Researcher: The target is bacterial DNA polymerase subunit beta, possibly just one domain of it: MNRHAIEKLLAAHRAELGALGVRALSVFGSVARNEAGPQSDVDLLVEFEGTADFDRYMDLKFYLEDLLGRRVDLVTRGALRPRLQQIVEREAVRVA

The starting nanobody is: EVQLVESGGGLVQAGGSLGLSCSASGLSPGYNLRGWYRQAPGKQREFVARINRVGTTDYADTVKGRFTISRDNAKNTVYLQMNSLKPEDTAVYYCSSPRFGRPEYWGQGTLVTVSS

Structure prediction before any mutation:
Amino acid sequence: MNRHAIEKLLAAHRAELGALGVRALSVFGSVARNEAGPQSDVDLLVEFEGTADFDRYMDLKFYLEDLLGRRVDLVTRGALRPRLQQIVEREAVRVA
Amino acid sequence: EVQLVESGGGLVQAGGSLGLSCSASGLSPGYNLRGWYRQAPGKQREFVARINRVGTTDYADTVKGRFTISRDNAKNTVYLQMNSLKPEDTAVYYCSSPRFGRPEYWGQGTLVTVSS
């Protein structure tokens, strides 16, 4: 699934993402570089409205995996390790 | 018409095992997330386990290590294997097909009674 397809699908479900507490959602990694294979995991960076907790994170992960039909590596901005921070700064693209 | 049908409930002694199944019909292709909830007499319905389209699972703390959720996509069926059952597991067990992490469709429920 390419970046444009993900953006279109997420735009169609913006109200649901809002109900799950999403302020912003960005793709990075192979999908952002248009290098993803058909079975690639999708790397997503999320910013939540208000506090983020494990239940909220898991609800969103379950929803996104159902929606996209792919495993999702979901990362919050506060959990970015230095290597991921460099990747995000270089290549992350806002998709919702 | 959407139908979720639970089966496999019954009476079992403490320490025993029981397998539940939930078959689904009439669901749109995008409704693959399935969950199990349970309700004991006089209590609110509580989450037990869930599994999504890609096989990711989640369990309530009270059942972790004892219960296993799985699915068979070809049969559109979700299973709950319950081991090391305790009297406090006694409840009506409901299958659900949730949206946004909230249940939307519900089955009729199947009673599990665990005797000491």
């Amino acid at each position: 699934m390419n970046r444009h397809a993900i953006e279109k699908l997420l735009a169609a479900h913006r109200a649901e993402l809002g109900a799950l507490g999403v302020r912003a959602l960005s793709v990075f990694g192979s999908v952002a570089r248009n290098e993803a294979g058909p079975q690639s995991d999708v790397d997503l960076l999320v910013e939540f409205e208000g506090t983020a907790d494990f239940d909220r994170y898991m609800d969103l992960k379950f929803y996104l995996e159902d929606l996209l039909g792919r495993r999702v590596d979901l990362v919050t901005r506060g959990a970015l390790r230095p290597r991921l921070q460099q990747i995000v700064e270089r290549e992350a693209v806002r998709v919702a | 018409e959407v139908q979720l049908v639970e089966s496999g409930g019954g009476l079992v002694q403490a320490g025993g095992s029981l397998g539940l199944s939930c078959s689904a019909s009439g669901l749109s292709p995008g409704y693959n997330l399935r969950g199990w909830y349970r309700q004991a007499p006089g209590k609110q319905r509580e989450f037990v386990a869930r599994i999504n389209r890609v096989g990711t699972t989640d369990y309530a703390d009270t059942v972790k290590g004892r219960f296993t959720i799985s699915r068979d996509n070809a049969k559109n069926t979700v299973y709950l294997q319950m081991n090391s059952l305790k009297p406090e597991d006694t409840a009506v067990y409901y299958c659900s097909s949730p949206r946004f992490g909230r249940p939307e469709y519900w089955g009729q429920g199947t009673l599990v009674t665990v005797s000491s």

Modeller: Every structure and binding outcome here comes from prediction, and none is measured.

Researcher: With each chain numbered sequentially, what does Asn52→His in the binder's CDR2 do?

Modeller: It is predicted to bind far worse than the starting design. Asn52 rests against the target's Phe62 and hydrogen-bonds to its Glu65, both on one helix. With histidine, no reliable binding arrangement emerges, so there are no new contacts to interpret. The ring may be too bulky this close to the helix.

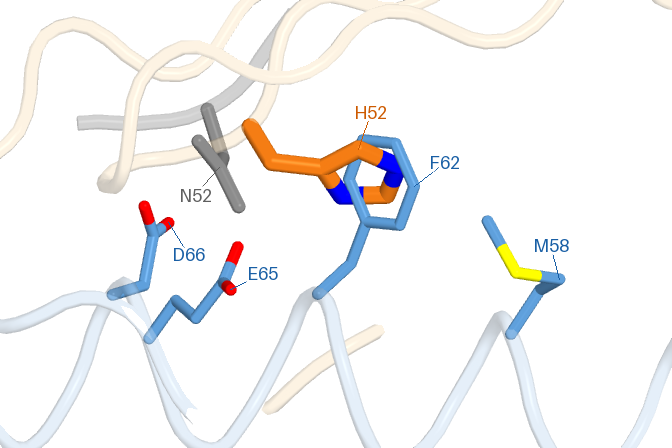
Asn52→His is laid onto the earlier pose, with the old side chain gray, the new one orange, and target residues including Phe62 and Glu65 blue. In every panel, a dashed line is a polar contact in that particular model; the discussion ignores those that don't recur across predictions.

Researcher: What about Arg50→Tyr, also in CDR2?

Modeller: Predicted affinity is much lower. Arg50 forms a salt bridge with the target's Asp59 while lying against its Phe62. Tyrosine could offer an aromatic surface but has no positive charge, and the mutant cannot be placed with confidence. Losing the charge pair plausibly contributes.

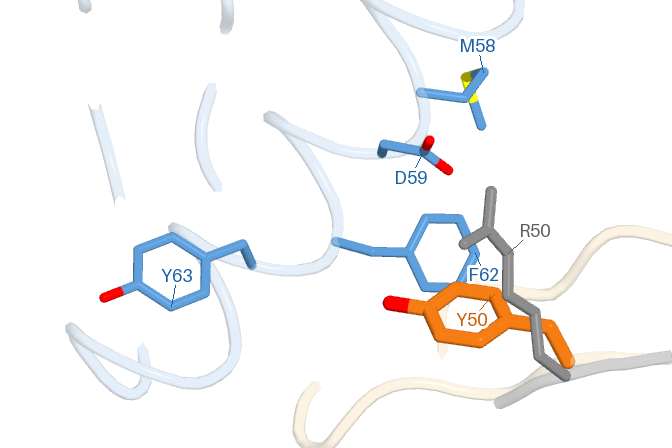
Arg50→Tyr is overlaid on the earlier pose near target Asp59, Phe62 and Tyr63.

Researcher: And the next residue along, Ile51→Met?

Modeller: That is predicted to weaken binding. Either side chain only grazes the target's Phe62, but the mutant loses the backbone hydrogen bond from the binder's Leu33 to the target's Asp66. The effect may be indirect, with isoleucine helping to position the binding loops.

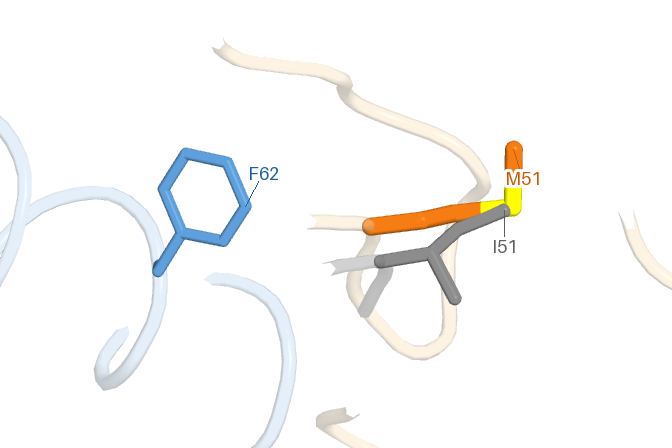
Ile51→Met is shown beside target Phe62.

Researcher: How does Arg50→Lys compare with the starting design?

Modeller: It is predicted to bind worse. Lysine keeps both the salt bridge to target Asp59 and the contact with target Phe62, so the contacts alone don't explain the drop. Arginine's flat guanidinium group may fit beside the aromatic ring better than lysine's amine, making charge only part of the requirement.

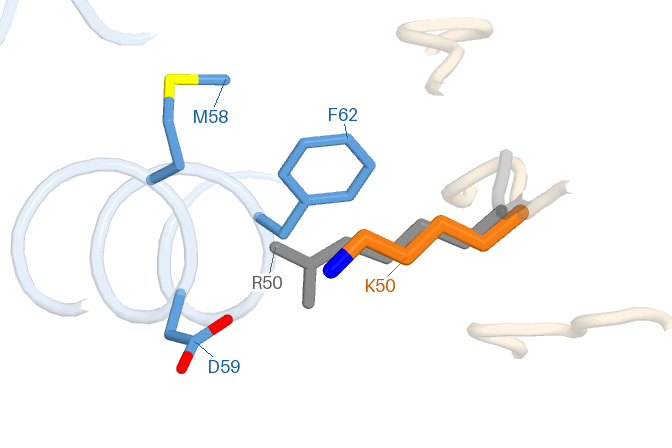
Arg50→Lys appears with target Met58, Asp59 and Phe62.

Researcher: What happens with Val54→Tyr in CDR2?

Modeller: This mutation is predicted to weaken binding greatly. Val54 nestles against the target's Glu65, Gly69 and Arg70, where the helix gives way to a loop, and its backbone hydrogen-bonds to target Arg71. The mutant has no dependable docking position, which suggests this corner accommodates a compact side chain more readily than a large ring.

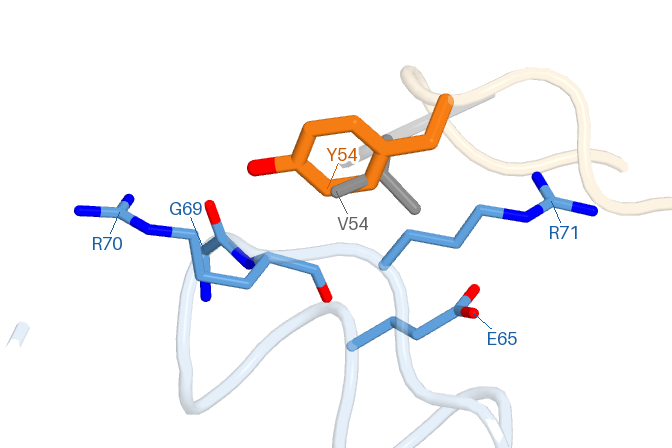
Val54→Tyr is shown among target Glu65, Gly69, Arg70 and Arg71.

Researcher: Over in CDR1, what does Asn32→Ser do?

Modeller: Predicted affinity is about the same, so the starting design remains the incumbent. Asn32 hardly reaches the target's Asp66, whereas serine hydrogen-bonds to it through both backbone and side chain. New hydrogen bonds may bring little net gain when they replace bonds to water.

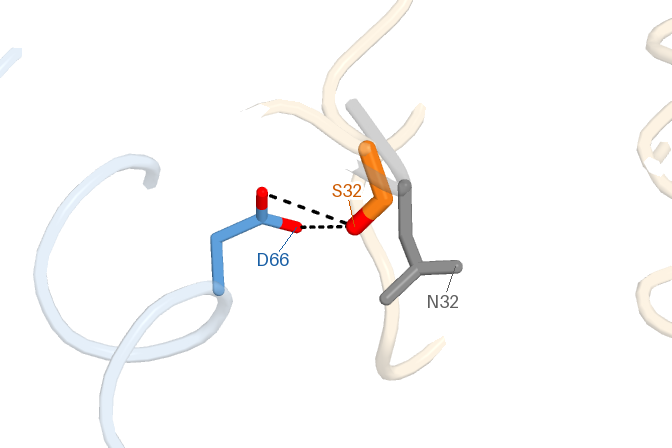
Asn32→Ser is drawn next to target Asp66.

Researcher: And its neighbour, Leu33→Lys?

Modeller: The mutant is predicted to bind far worse. Leu33 lays a hydrophobic side chain against target Phe62, and its backbone bonds to target Asp66. With lysine, the complex is too uncertain to describe. A likely difficulty is the cost of partly burying a charge where leucine covers the ring.

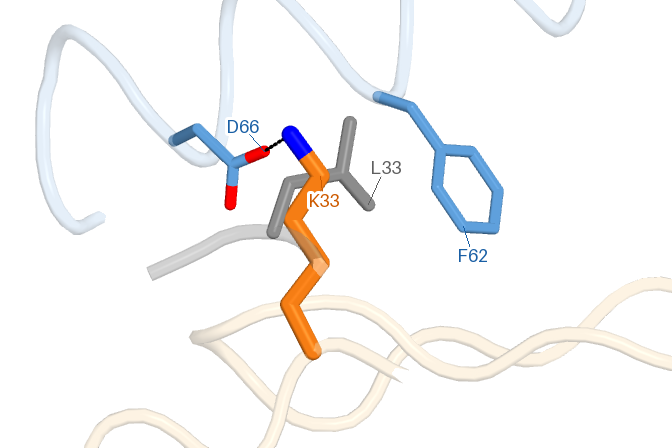
Leu33→Lys appears beside target Phe62 and Asp66.

Researcher: In CDR3, how does Phe100→Tyr fare?

Modeller: It leaves predicted binding essentially unchanged and is not kept. Phe100 touches the target's Glu16 and Tyr63, while tyrosine retains only the Glu16 contact. The added hydroxyl gains no hydrogen bond to the target, and the lost contact carries no evident penalty.

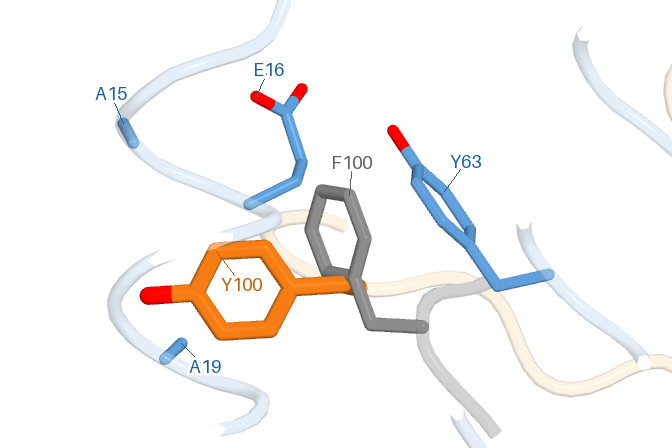
Phe100→Tyr is shown with target Ala15, Glu16, Ala19 and Tyr63.

Researcher: Back in CDR2, what about Asp58→Gly?

Modeller: It is predicted to bind about as well as the incumbent, which stays. The binder's Asp58 leans on target Phe62, and glycine all but gives up that contact. Since the side chain can go without apparent cost, a carboxylate probably contributes little overall beside this ring.

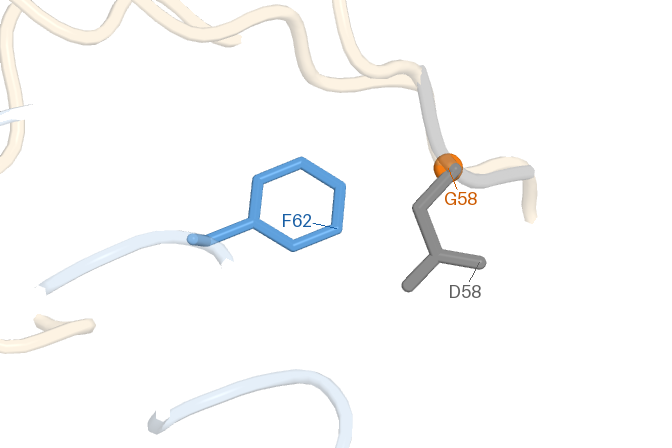
Asp58→Gly is drawn with target Phe62.

Researcher: And Asp58→Leu at the same position?

Modeller: That is predicted to strengthen binding, and the mutant becomes the incumbent. Leucine keeps the contact with target Phe62 and also reaches target Phe54. A nonpolar side chain seems to suit these two aromatic rings, covering hydrophobic surface that aspartate and glycine leave unused.

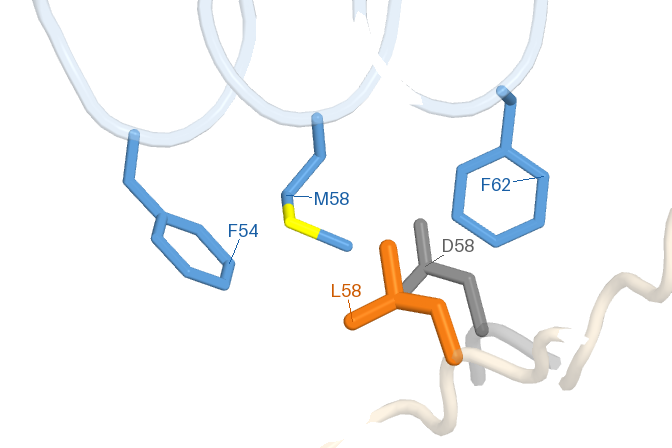
Asp58→Leu appears with target Phe54, Met58 and Phe62.

Researcher: With Leu58 in the binder, what does Asn52→Met do?

Modeller: Predicted affinity is far lower. In the incumbent, Asn52 touches target Phe62 and hydrogen-bonds both to that residue's backbone and to target Glu65. Methionine is longer and cannot donate those bonds, and no trustworthy complex results. As with histidine, crowding is a plausible cause.

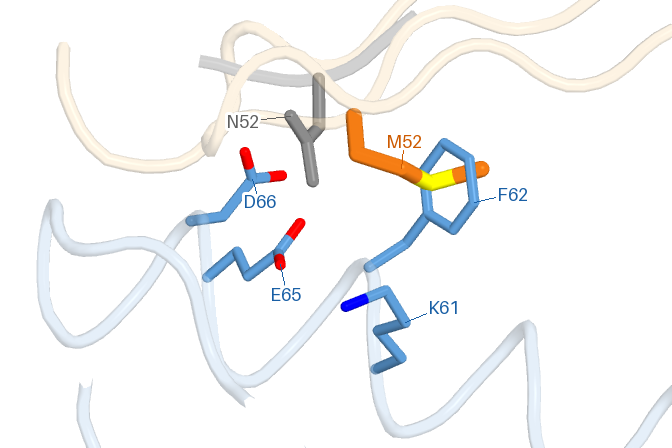
Asn52→Met is laid onto the earlier pose near target Lys61, Phe62, Glu65 and Asp66.

Researcher: What about Thr56→His, further along CDR2?

Modeller: It is predicted to bind much worse. Thr56 contacts target Phe62 and hydrogen-bonds to target Glu65 and Arg71. Histidine keeps all of this and adds packing against the latter two. Elsewhere, though, the binder's Asn52 loses its bond to the Phe62 backbone, and its Leu58 loses contact with Phe62. The larger side chain may make room for itself at its neighbours' expense.

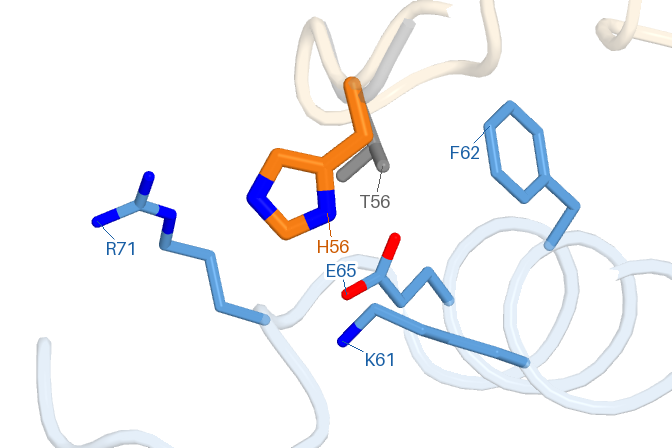
Thr56→His is shown among target Lys61, Phe62, Glu65 and Arg71.

Researcher: How does Asn52→Gly fare?

Modeller: This mutant is predicted to bind better, so the incumbent now carries Gly52 and Leu58. Glycine only brushes target Phe62 and gives up asparagine's hydrogen bonds, while the binder's Arg53 loses its backbone bond to target Asp66. Those losses don't explain a gain. Taken with histidine and methionine, the result suggests that space or backbone freedom matters more here than polar contacts, perhaps letting the loop settle against the helix.

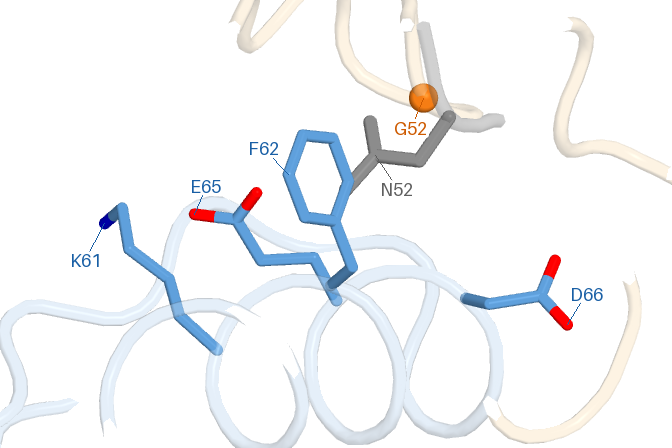
Asn52→Gly appears with target Lys61, Phe62, Glu65 and Asp66.

Researcher: On that incumbent, what does Leu58→Thr do?

Modeller: It is predicted to weaken binding. The binder's Leu58 now spans the target's Phe54, Met58 and Phe62, whereas threonine reaches only Phe62. Being shorter and more polar, it probably leaves much of that hydrophobic patch uncovered.

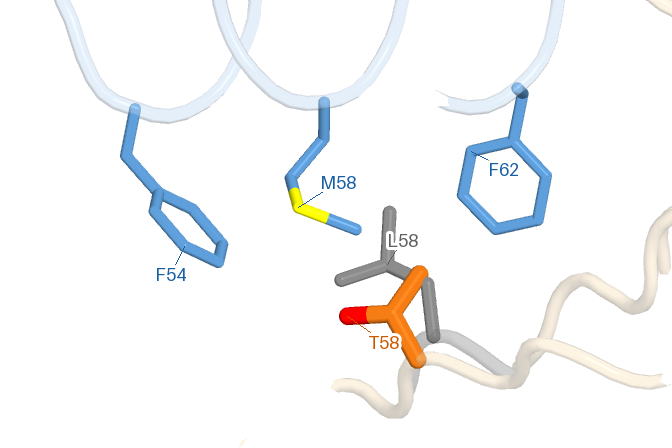
Leu58→Thr is drawn beside target Phe54, Met58 and Phe62.

Researcher: And Thr56→His, now that the binder has Gly52?

Modeller: Predicted affinity is again far lower. In this incumbent, Thr56 sits against target Phe62 and hydrogen-bonds to target Glu65. With histidine, the binder has no convincing placement at all. Whatever room glycine provides nearby, it apparently does not make a ring acceptable here.

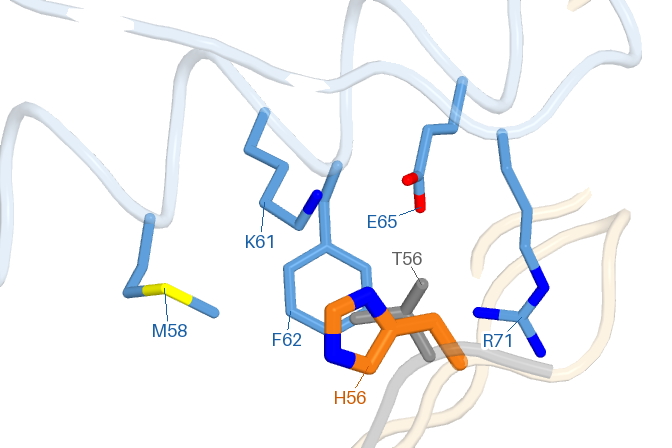
Thr56→His is shown with target Met58, Lys61, Phe62, Glu65 and Arg71.

Researcher: What happens with Leu58→Ile?

Modeller: The mutant is predicted to bind worse, so leucine stays. Isoleucine keeps contact with target Phe54 and Phe62 but misses target Met58. The binder's Tyr31 gains a contact with target Tyr63 and a backbone hydrogen bond to target Asp66, without making up the difference. Since the two isomers are similarly hydrophobic, shape is the likely issue: leucine branches farther from the backbone.

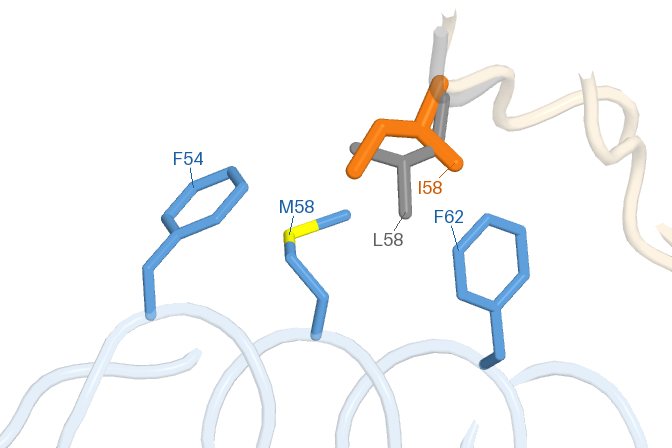
Leu58→Ile appears beside target Phe54, Met58 and Phe62.

Researcher: What does Phe100→Leu do in CDR3?

Modeller: Predicted affinity is higher, and the mutation is kept. In the incumbent, Phe100 contacts the target's Glu16, Leu20 and Tyr63, and leucine touches the same residues, so the contacts give no clear reason. A smaller, branched side chain may fit between these helical residues more comfortably than the flat ring of phenylalanine or tyrosine.

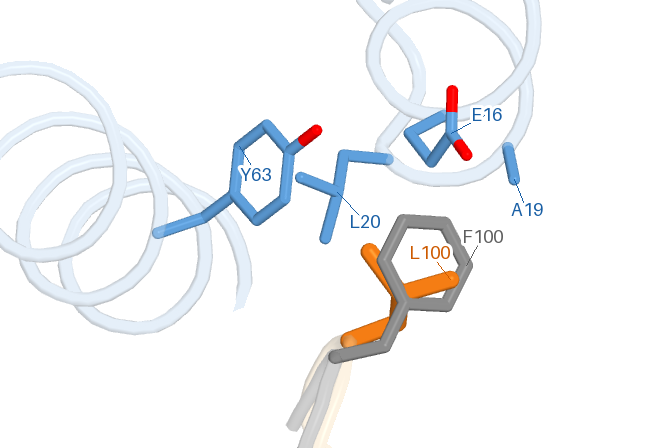
Phe100→Leu is shown among target Glu16, Ala19, Leu20 and Tyr63.

Researcher: Which design comes out best overall?

Modeller: The one carrying Asn52→Gly/Asp58→Leu/Phe100→Leu. It is predicted to bind far better than the starting nanobody, and its interface is modelled with confidence.

Its sequence is: EVQLVESGGGLVQAGGSLGLSCSASGLSPGYNLRGWYRQAPGKQREFVARIGRVGTTLYADTVKGRFTISRDNAKNTVYLQMNSLKPEDTAVYYCSSPRLGRPEYWGQGTLVTVSS

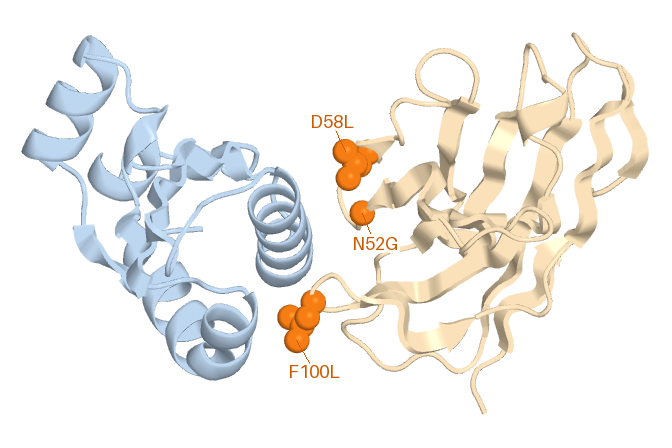
The whole final complex shows the target in pale blue and the binder in pale orange, with Asn52→Gly/Asp58→Leu/Phe100→Leu marked as orange spheres.

Researcher: So what does this target want from a binder?

Modeller: The predictions favor a close fit around the target's Phe62, supplied by the binder's Leu33, Arg50, Thr56 and Leu58. At binder position 58, leucine does best among the residues tried, extending that fit across target Phe54 and Met58. Leucine is also preferred to either aromatic residue at binder position 100, facing target Glu16, Leu20 and Tyr63.

Polar contacts border this core. Binder Arg50 pairs with target Asp59, and lysine is an incomplete substitute. Binder Thr56 hydrogen-bonds to target Glu65 and Arg71, while binder Asn32 and Arg53 bond to target Asp66. Toward the end of the target helix, the predictions favor compact CDR2 residues: glycine at 52, valine at 54 and threonine at 56.

They argue against bulky replacements at those three positions, and against lysine at 33, tyrosine at 50 or methionine at 51. Extra hydrogen bonds alone are a poor guide: serine at 32 adds them with no predicted benefit, while glycine at 52 gives them up and is predicted to bind better.